Substitutions in an antibody Fv modelled against a Rhodobacterales Hint domain-containing protein

The target is a Hedgehog/Intein (Hint) domain-containing protein from Rhodobacterales, possibly a single domain of it. The binding site combines a stretch of strands with two loops, one of them polar and acidic.

Target sequence: MINPFEGRAAPLSGPARDLLPITPDDNTDLSTVAVALFVETGGTVSFVTVAGETRSVSIGDFSILPVGVMRVLSTGTTASGLHGFLI

Starting Fv: VH: QVQLQQSGPELVRPGVSVKISCKGSGYTFTSYFMHWVKQSHAESLEWIGVIVPAIGATNYNQKFKDKATMTVDISSSTAYLELARLTSEDSAIYYCARFNLRLNGFDYWGQGTLVTVSS VL: DIVMTQTPKFLLVSAGDKVTITCKASQSISNYLTWYQQKPGQSPKLLIYYASNRFTGVPDRFTGSGYGTDFTFTISTVQAEDLAVYFCQQQYQNPLTFGGGTKVEIK

Backbone model:
């Protein structure tokens, strides 16, 4: 099997290496920074960006939010089925 | 320099409500979370909840859900704690505390607001 | 709720003594533990964050260690100005909870 990700630095605009489920948590950073979020069930998502700013957005079902995120807050988040794209 | 200035002491009768203010200065108010903490006596600290000023969202300790209401006024960089239907058990010092995400801790505290509920 | 058990409740020590305070969490909190100092008549002040890192301006005599459930706070050579109540706090899971405090007095 040929792995095109092996031995290469991944660009931020390319496919992610992995997708991990996120449990929103006011107190814990993601284990690694997500380059985008996937949302299965829409609602409000509240999060801290890699710029250090806290944001909240409404987003629909089965949607991708392409922003660098270091923490997804439980406070202010009603969306569910959240996943982080990882490089 | 970072400062959290709280409103002055309150002496009230049971059954009324009070609203405590906490004015933040010396920093960007919306870049930090604000927490409220109750101190009933020297060795009793209880977390009331958090308000996220940038988005207005709140999370309460279930113990205080029917007692406390947290709000903010971003334009004046001020957080508020309202305590409803006061009883003698609500007599305490109430602190606002700034949460620093980088430290995961309360790096600055207000001076405290003494609330005394007397019959 | 995560229960934080802090011991001892009270210490009477001489200046120059080593003070050791322990804090035990009822479940793992990783290193999400904070230590605060509250001098008489003052609000709490942050001393140690992430279990072992000193906050800005905190003297070297204050140290913290631990991971998981068992945490230790130490004052290597206590000074008269260290008279205070010391609190641990878990910052891992809402509701955030504090230890019961340790009153340190200097004889």

The strands contribute Ser46, Val48, Glu53 to Ser56, Arg71 and Leu73, and the loops contribute Asp25 to Thr28, Thr75 and Gly76. Binder residues carry H: or L: for the heavy or light chain, target residues have no prefix, and numbering is sequential along each chain. All structures and effects here are computed, not measured, and real binding may differ.

The first variant combines H:V50F, H:A57G, H:L101F and L:Y32V, and is predicted to impair binding. In the starting design, H:Ala57 rests on Thr75, H:Leu101 on Val48 and Arg71, and L:Tyr32 on Thr28. Added bulk or lost packing could be responsible, but the variant has no reliable pose to show which.

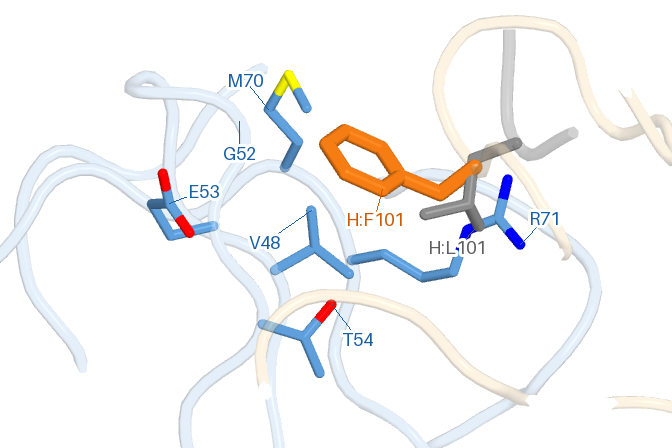
H:L101F near Val48 and Arg71, with the old side chain in gray, the new one in orange and target residues in blue. Each close-up shows one of several predicted models, with close polar atoms joined by dashes; the discussion ignores those that don't recur across predictions.

H:A57D with L:Y92M is expected to give a much weaker binder, and its placement is uncertain. Aspartate puts a charge where a methyl group met Thr75, which may be costly, while methionine replaces a ring that only grazed the acidic loop.

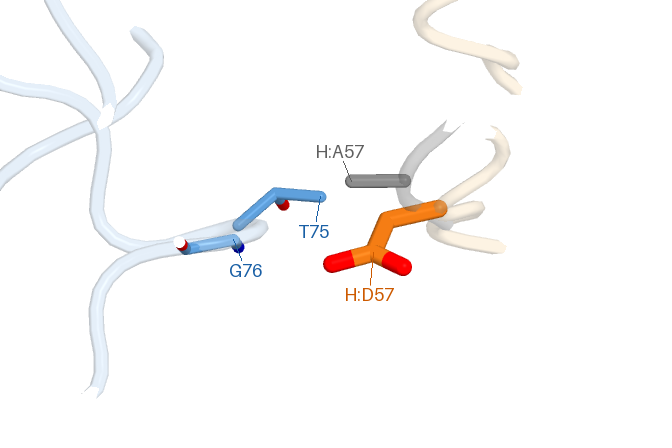
H:A57D beside Thr75 and Gly76.

Pairing H:F33S with L:Y32I is predicted to impair binding severely. No dependable complex emerges. Both substitutions remove aromatic rings, and serine is probably too small and polar to cover Thr54 and Leu73 as H:Phe33 did.

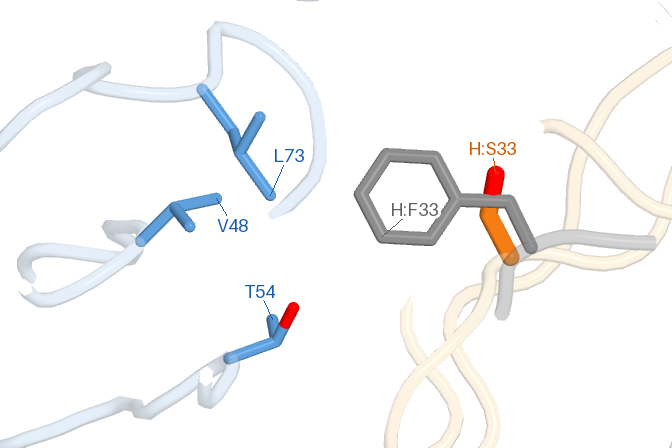
H:F33S with Val48, Thr54 and Leu73.

L:S30N leaves predicted binding essentially unchanged. Neither side chain makes a steady contact with the target, and the serine is kept.

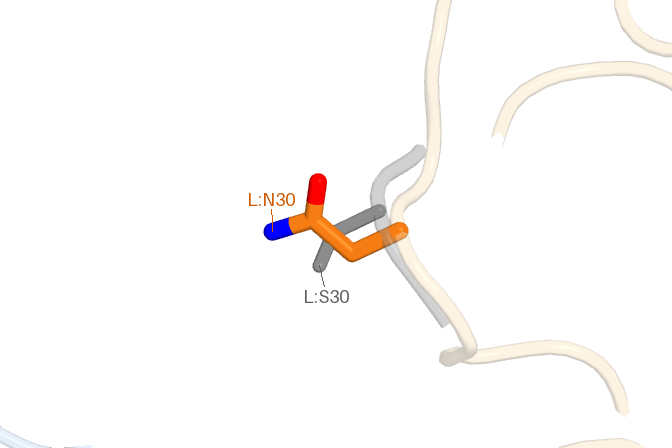
L:S30N, with no target residue near enough to draw.

Together, H:I55T, H:A57I, H:F99Y and L:L96I are expected to make a far weaker binder. Threonine offers less hydrophobic surface than H:Ile55 laid against Arg55 and Ser56, and isoleucine at H:57 may crowd Thr75. Without a trustworthy pose, both explanations are tentative.

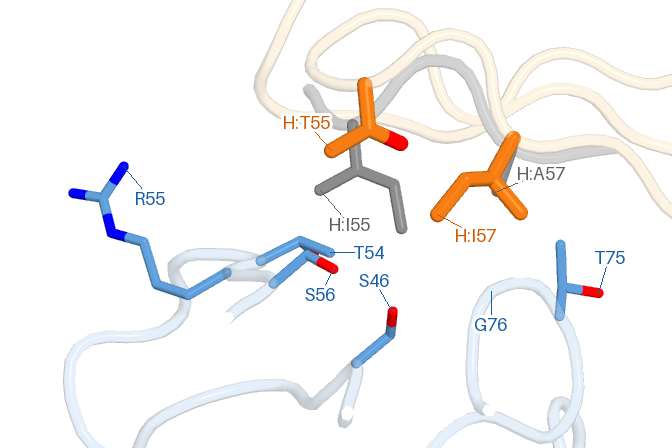
H:I55T and H:A57I laid onto the earlier design's pose, near Arg55, Ser56 and Thr75.

With L:Q93F and L:L96M, predicted binding falls sharply. Both original residues only brush Asn27, and the variant cannot be placed with confidence, so the contacts leave the loss unexplained.

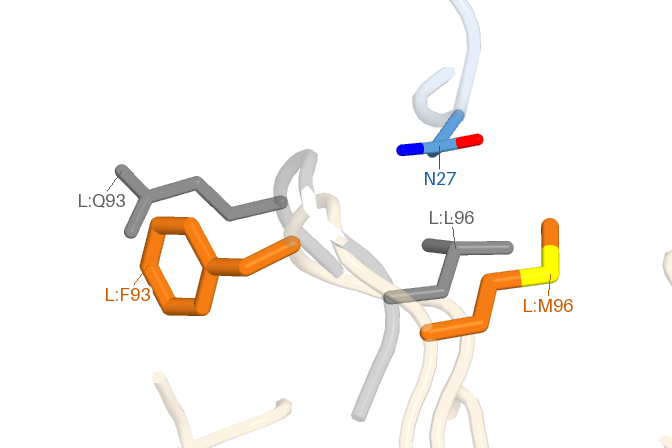
L:Q93F and L:L96M near Asn27.

H:A57H plus H:N59Q is predicted to impair binding greatly. Both original residues lie against Thr75, and H:Asn59 also hydrogen-bonds to it. Two larger side chains may not fit there, although the model gives no firm pose.

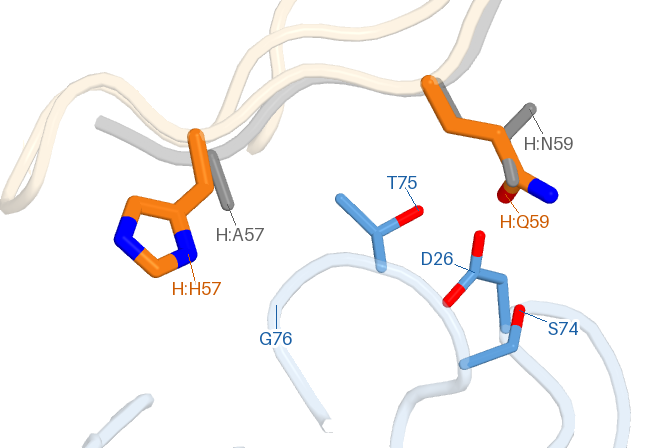
H:A57H and H:N59Q laid onto the earlier design's pose, near Asp26 and Thr75.

H:V50I is predicted to improve binding and is carried forward in the best design so far. Like valine, isoleucine only skims Asp26 and Thr75. Its extra carbon may fill space or support neighbouring side chains, but its own contacts do not account for the gain.

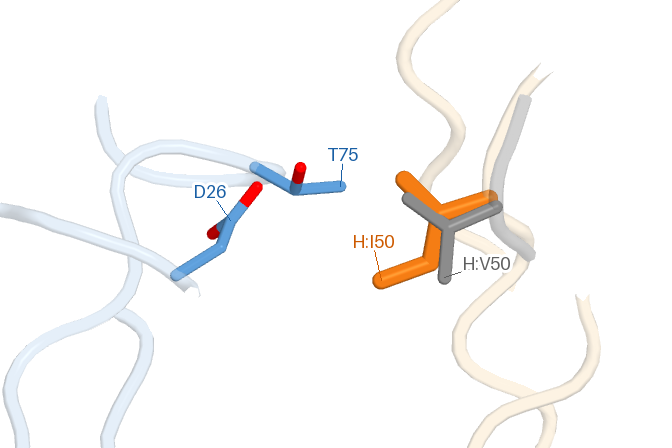
H:V50I near Asp26 and Thr75.

A variant carrying H:V52L, H:L101I, L:Y92L and L:L96M is expected to be a weaker binder than the best design so far. Where H:Val52 met Thr54 and Leu73, leucine meets Leu73 and Thr75, and H:Ile55 loses its packing on Arg55. A looser hold on this strand may outweigh a new hydrogen bond from H:Ser31 to Glu53.

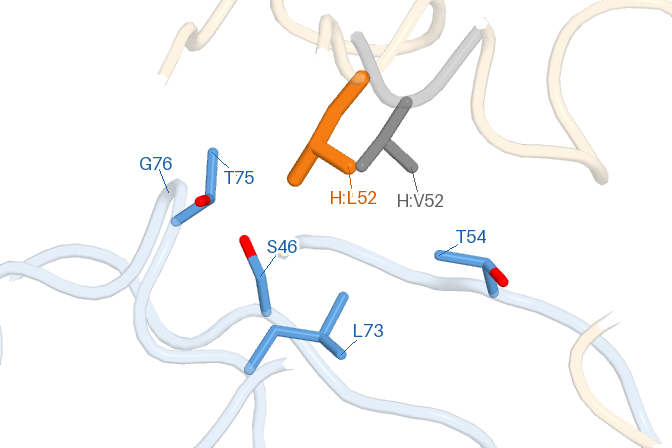
H:V52L among Thr54, Leu73 and Thr75.

H:F33W with H:T58S is expected to yield a stronger binder, and both substitutions are retained. Tryptophan keeps the Leu73 contact, reaches Val48 and hydrogen-bonds to Thr54; its broad ring and polar NH plausibly suit this mixed surface. H:Ser31 gains a bond to Glu53 and H:Ile55 adds packing on Thr54, while H:Asn104 loses its bonds to Arg71 and the Asn27 backbone. Position H:58 stays peripheral, making tryptophan the likelier contributor, though it is not tested alone.

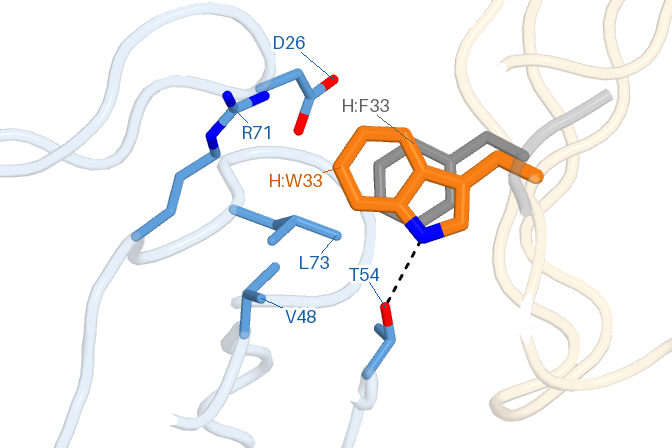
H:F33W with Val48, Thr54 and Leu73.

Introducing H:S31L, H:L101M, L:Y92F and L:L96Q is predicted to impair binding. Leucine cannot maintain the H:Ser31 hydrogen bond to Glu53, and phenylalanine loosens the packing that L:Tyr92 now makes on Thr28. Methionine adds contact with Arg71 and glutamine bonds to Asn27, apparently without compensating.

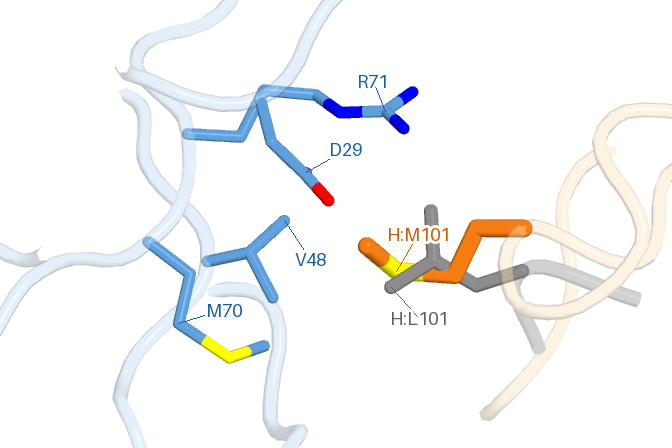
H:L101M near Val48 and Arg71.

H:A57S and L:L96N together lower predicted binding. Serine still rests on Thr75, and asparagine remains at the margin of Asn27. H:Asn59 gains a hydrogen bond to Asp26, but H:Ile55 slips off Thr54, perhaps the more valuable contact.

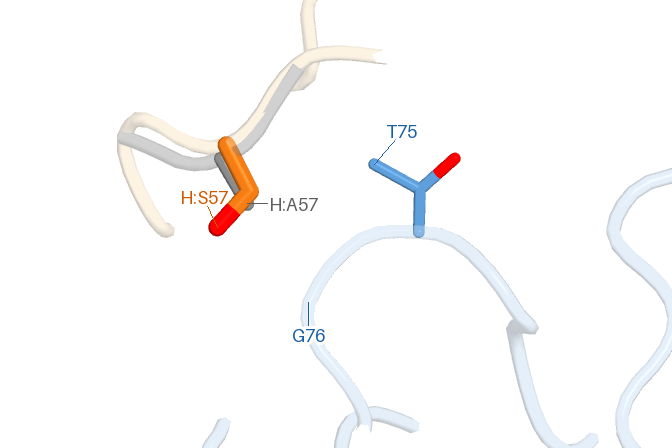
H:A57S beside Thr75 and Gly76.

The combination of L:Y32W, L:Y92W, L:Q93N and L:N94S is expected to bind far more weakly, and no convincing pose is found. Two tryptophans may crowd Thr28, where both tyrosines sat, and serine may be too short to keep the hydrogen bonds from L:Asn94 to Asp26 and Asn27.

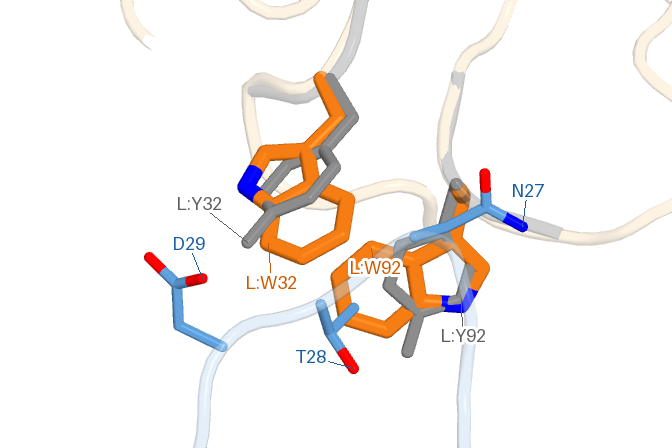
L:Y32W and L:Y92W laid onto the earlier design's pose, near Asn27, Thr28 and Asp29.

H:I55L, H:S58N, H:N59G and H:N104D are jointly predicted to impair binding. Leucine preserves the contacts from Thr54 to Ser56, and aspartate forms a salt bridge with Arg71. Glycine, however, gives up the packing of H:Asn59 on Thr75, which may cost more than the ion pair returns.

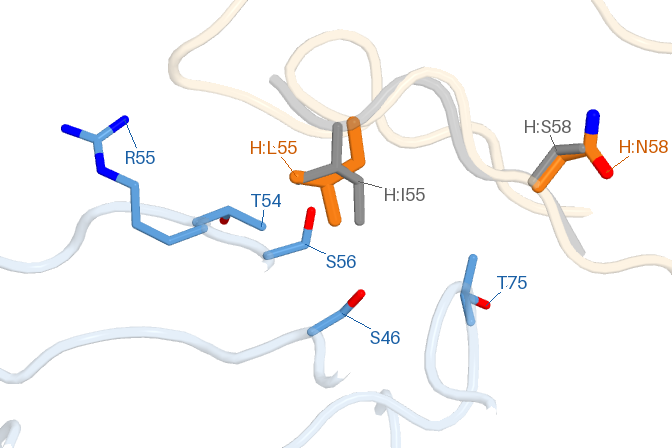
H:I55L and H:S58N near Thr54, Arg55, Ser56 and Thr75.

With H:I55P and L:Y32F, the Fv is expected to be a weaker binder. Proline keeps only Ser56 of the three strand residues that isoleucine covered, and H:Val52 shifts from Thr54 to Thr75. Phenylalanine also sits more loosely on Thr28 than tyrosine did, so either side of the interface could be responsible.

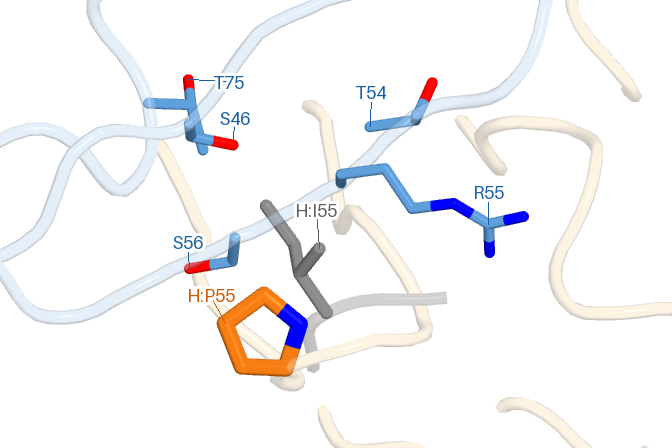
H:I55P with Thr54, Arg55 and Ser56.

L:Y32R with L:N94F is predicted to impair binding. Arginine trades packing on Thr28 for a hydrogen bond to the Asn27 backbone. Phenylalanine lies against Asp26 and Asn27 but cannot replace the hydrogen bonds of L:Asn94, a probable penalty on so polar a loop. H:Ile55 also loses contact with Thr54.

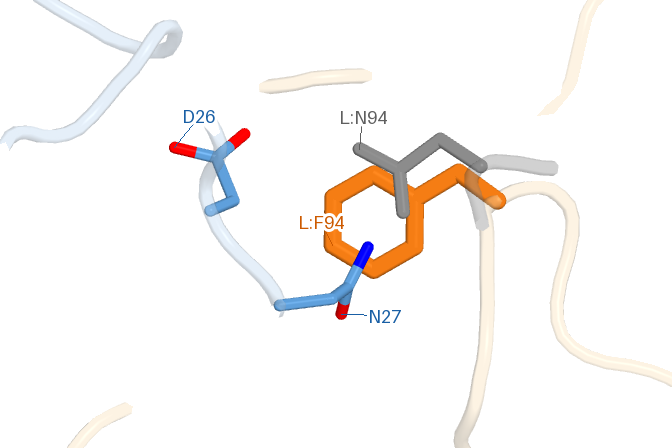
L:N94F beside Asp26 and Asn27.

Combining H:V52I, H:F99K, L:Y32K and L:Q91G is predicted to improve binding, and all four enter the best design so far. Isoleucine reaches Thr75 while holding Thr54, which the earlier leucine gave up. L:Lys32 replaces ring packing with hydrogen bonds to Thr28 and the Asn27 backbone, while H:Lys99 and L:Gly91 only graze Asn27. The added positive charge may complement Asp25 and Asp26, but no single substitution can be credited.

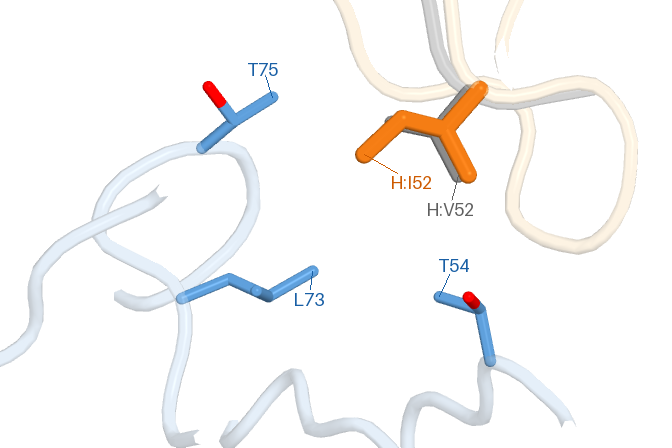
H:V52I among Thr54, Leu73 and Thr75.

A variant with H:I55V, H:S58D, H:N59E and H:L101K is expected to be a much weaker binder. Valine keeps the strand contacts, and lysine stays on Val48 while adding hydrogen bonds involving backbone atoms with Gly52 and Arg71. H:Glu59 bonds to Thr75 but brings its negative charge close to Asp26. That repulsion is a plausible cause, possibly compounded by the new aspartate next door.

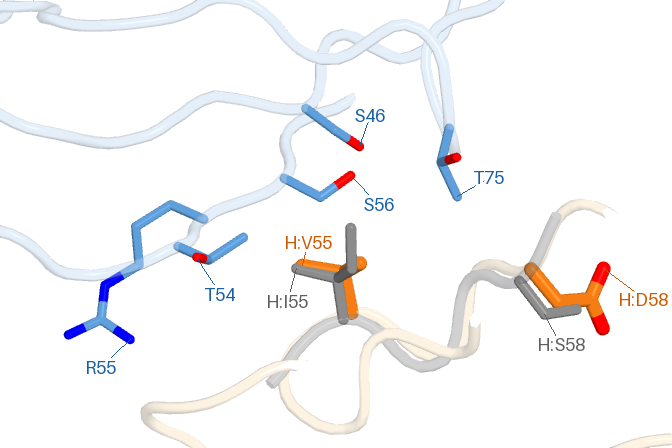
H:I55V and H:S58D near Thr54, Arg55, Ser56 and Thr75.

The best design overall carries H:F33W, H:V50I, H:V52I, H:T58S, H:F99K, L:Y32K and L:Q91G. Its interface is modelled with confidence, and it is expected to be a far stronger binder than the starting Fv.

Final Fv: VH: QVQLQQSGPELVRPGVSVKISCKGSGYTFTSYWMHWVKQSHAESLEWIGIIIPAIGASNYNQKFKDKATMTVDISSSTAYLELARLTSEDSAIYYCARKNLRLNGFDYWGQGTLVTVSS VL: DIVMTQTPKFLLVSAGDKVTITCKASQSISNKLTWYQQKPGQSPKLLIYYASNRFTGVPDRFTGSGYGTDFTFTISTVQAEDLAVYFCQQGYQNPLTFGGGTKVEIK

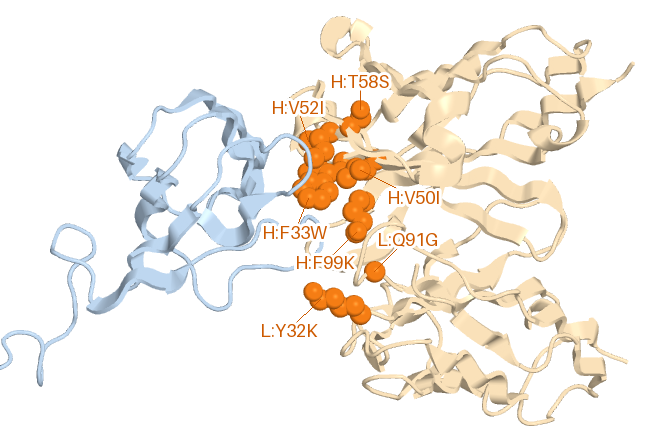
The final complex, with the target in pale blue, the binder in pale orange and side chains that differ from the start as orange spheres.

On the target's strands, the predictions favor hydrophobic coverage with a few well-placed hydrogen bonds. A large aromatic donor at H:33 spans Val48, Thr54 and Leu73, isoleucines at H:52 and H:55 share Thr54 and its surroundings, H:Leu101 covers Val48, and H:Ser31 bonds to Glu53. Around Thr75 they favor alanine at H:57, neutral asparagine at H:59 and isoleucine at H:50. The loop from Asp25 to Thr28 appears to prefer polar partners, notably L:Asn94 and L:Lys32.

The predictions disfavor variants that place negative charge near Asp26, replace H:Ala57, shrink H:33 or H:55, or remove the hydrogen bonds of L:Asn94, although each of these changes is seen only alongside others. An added hydrogen bond or salt bridge does not reliably raise predicted binding when existing contacts are lost with it.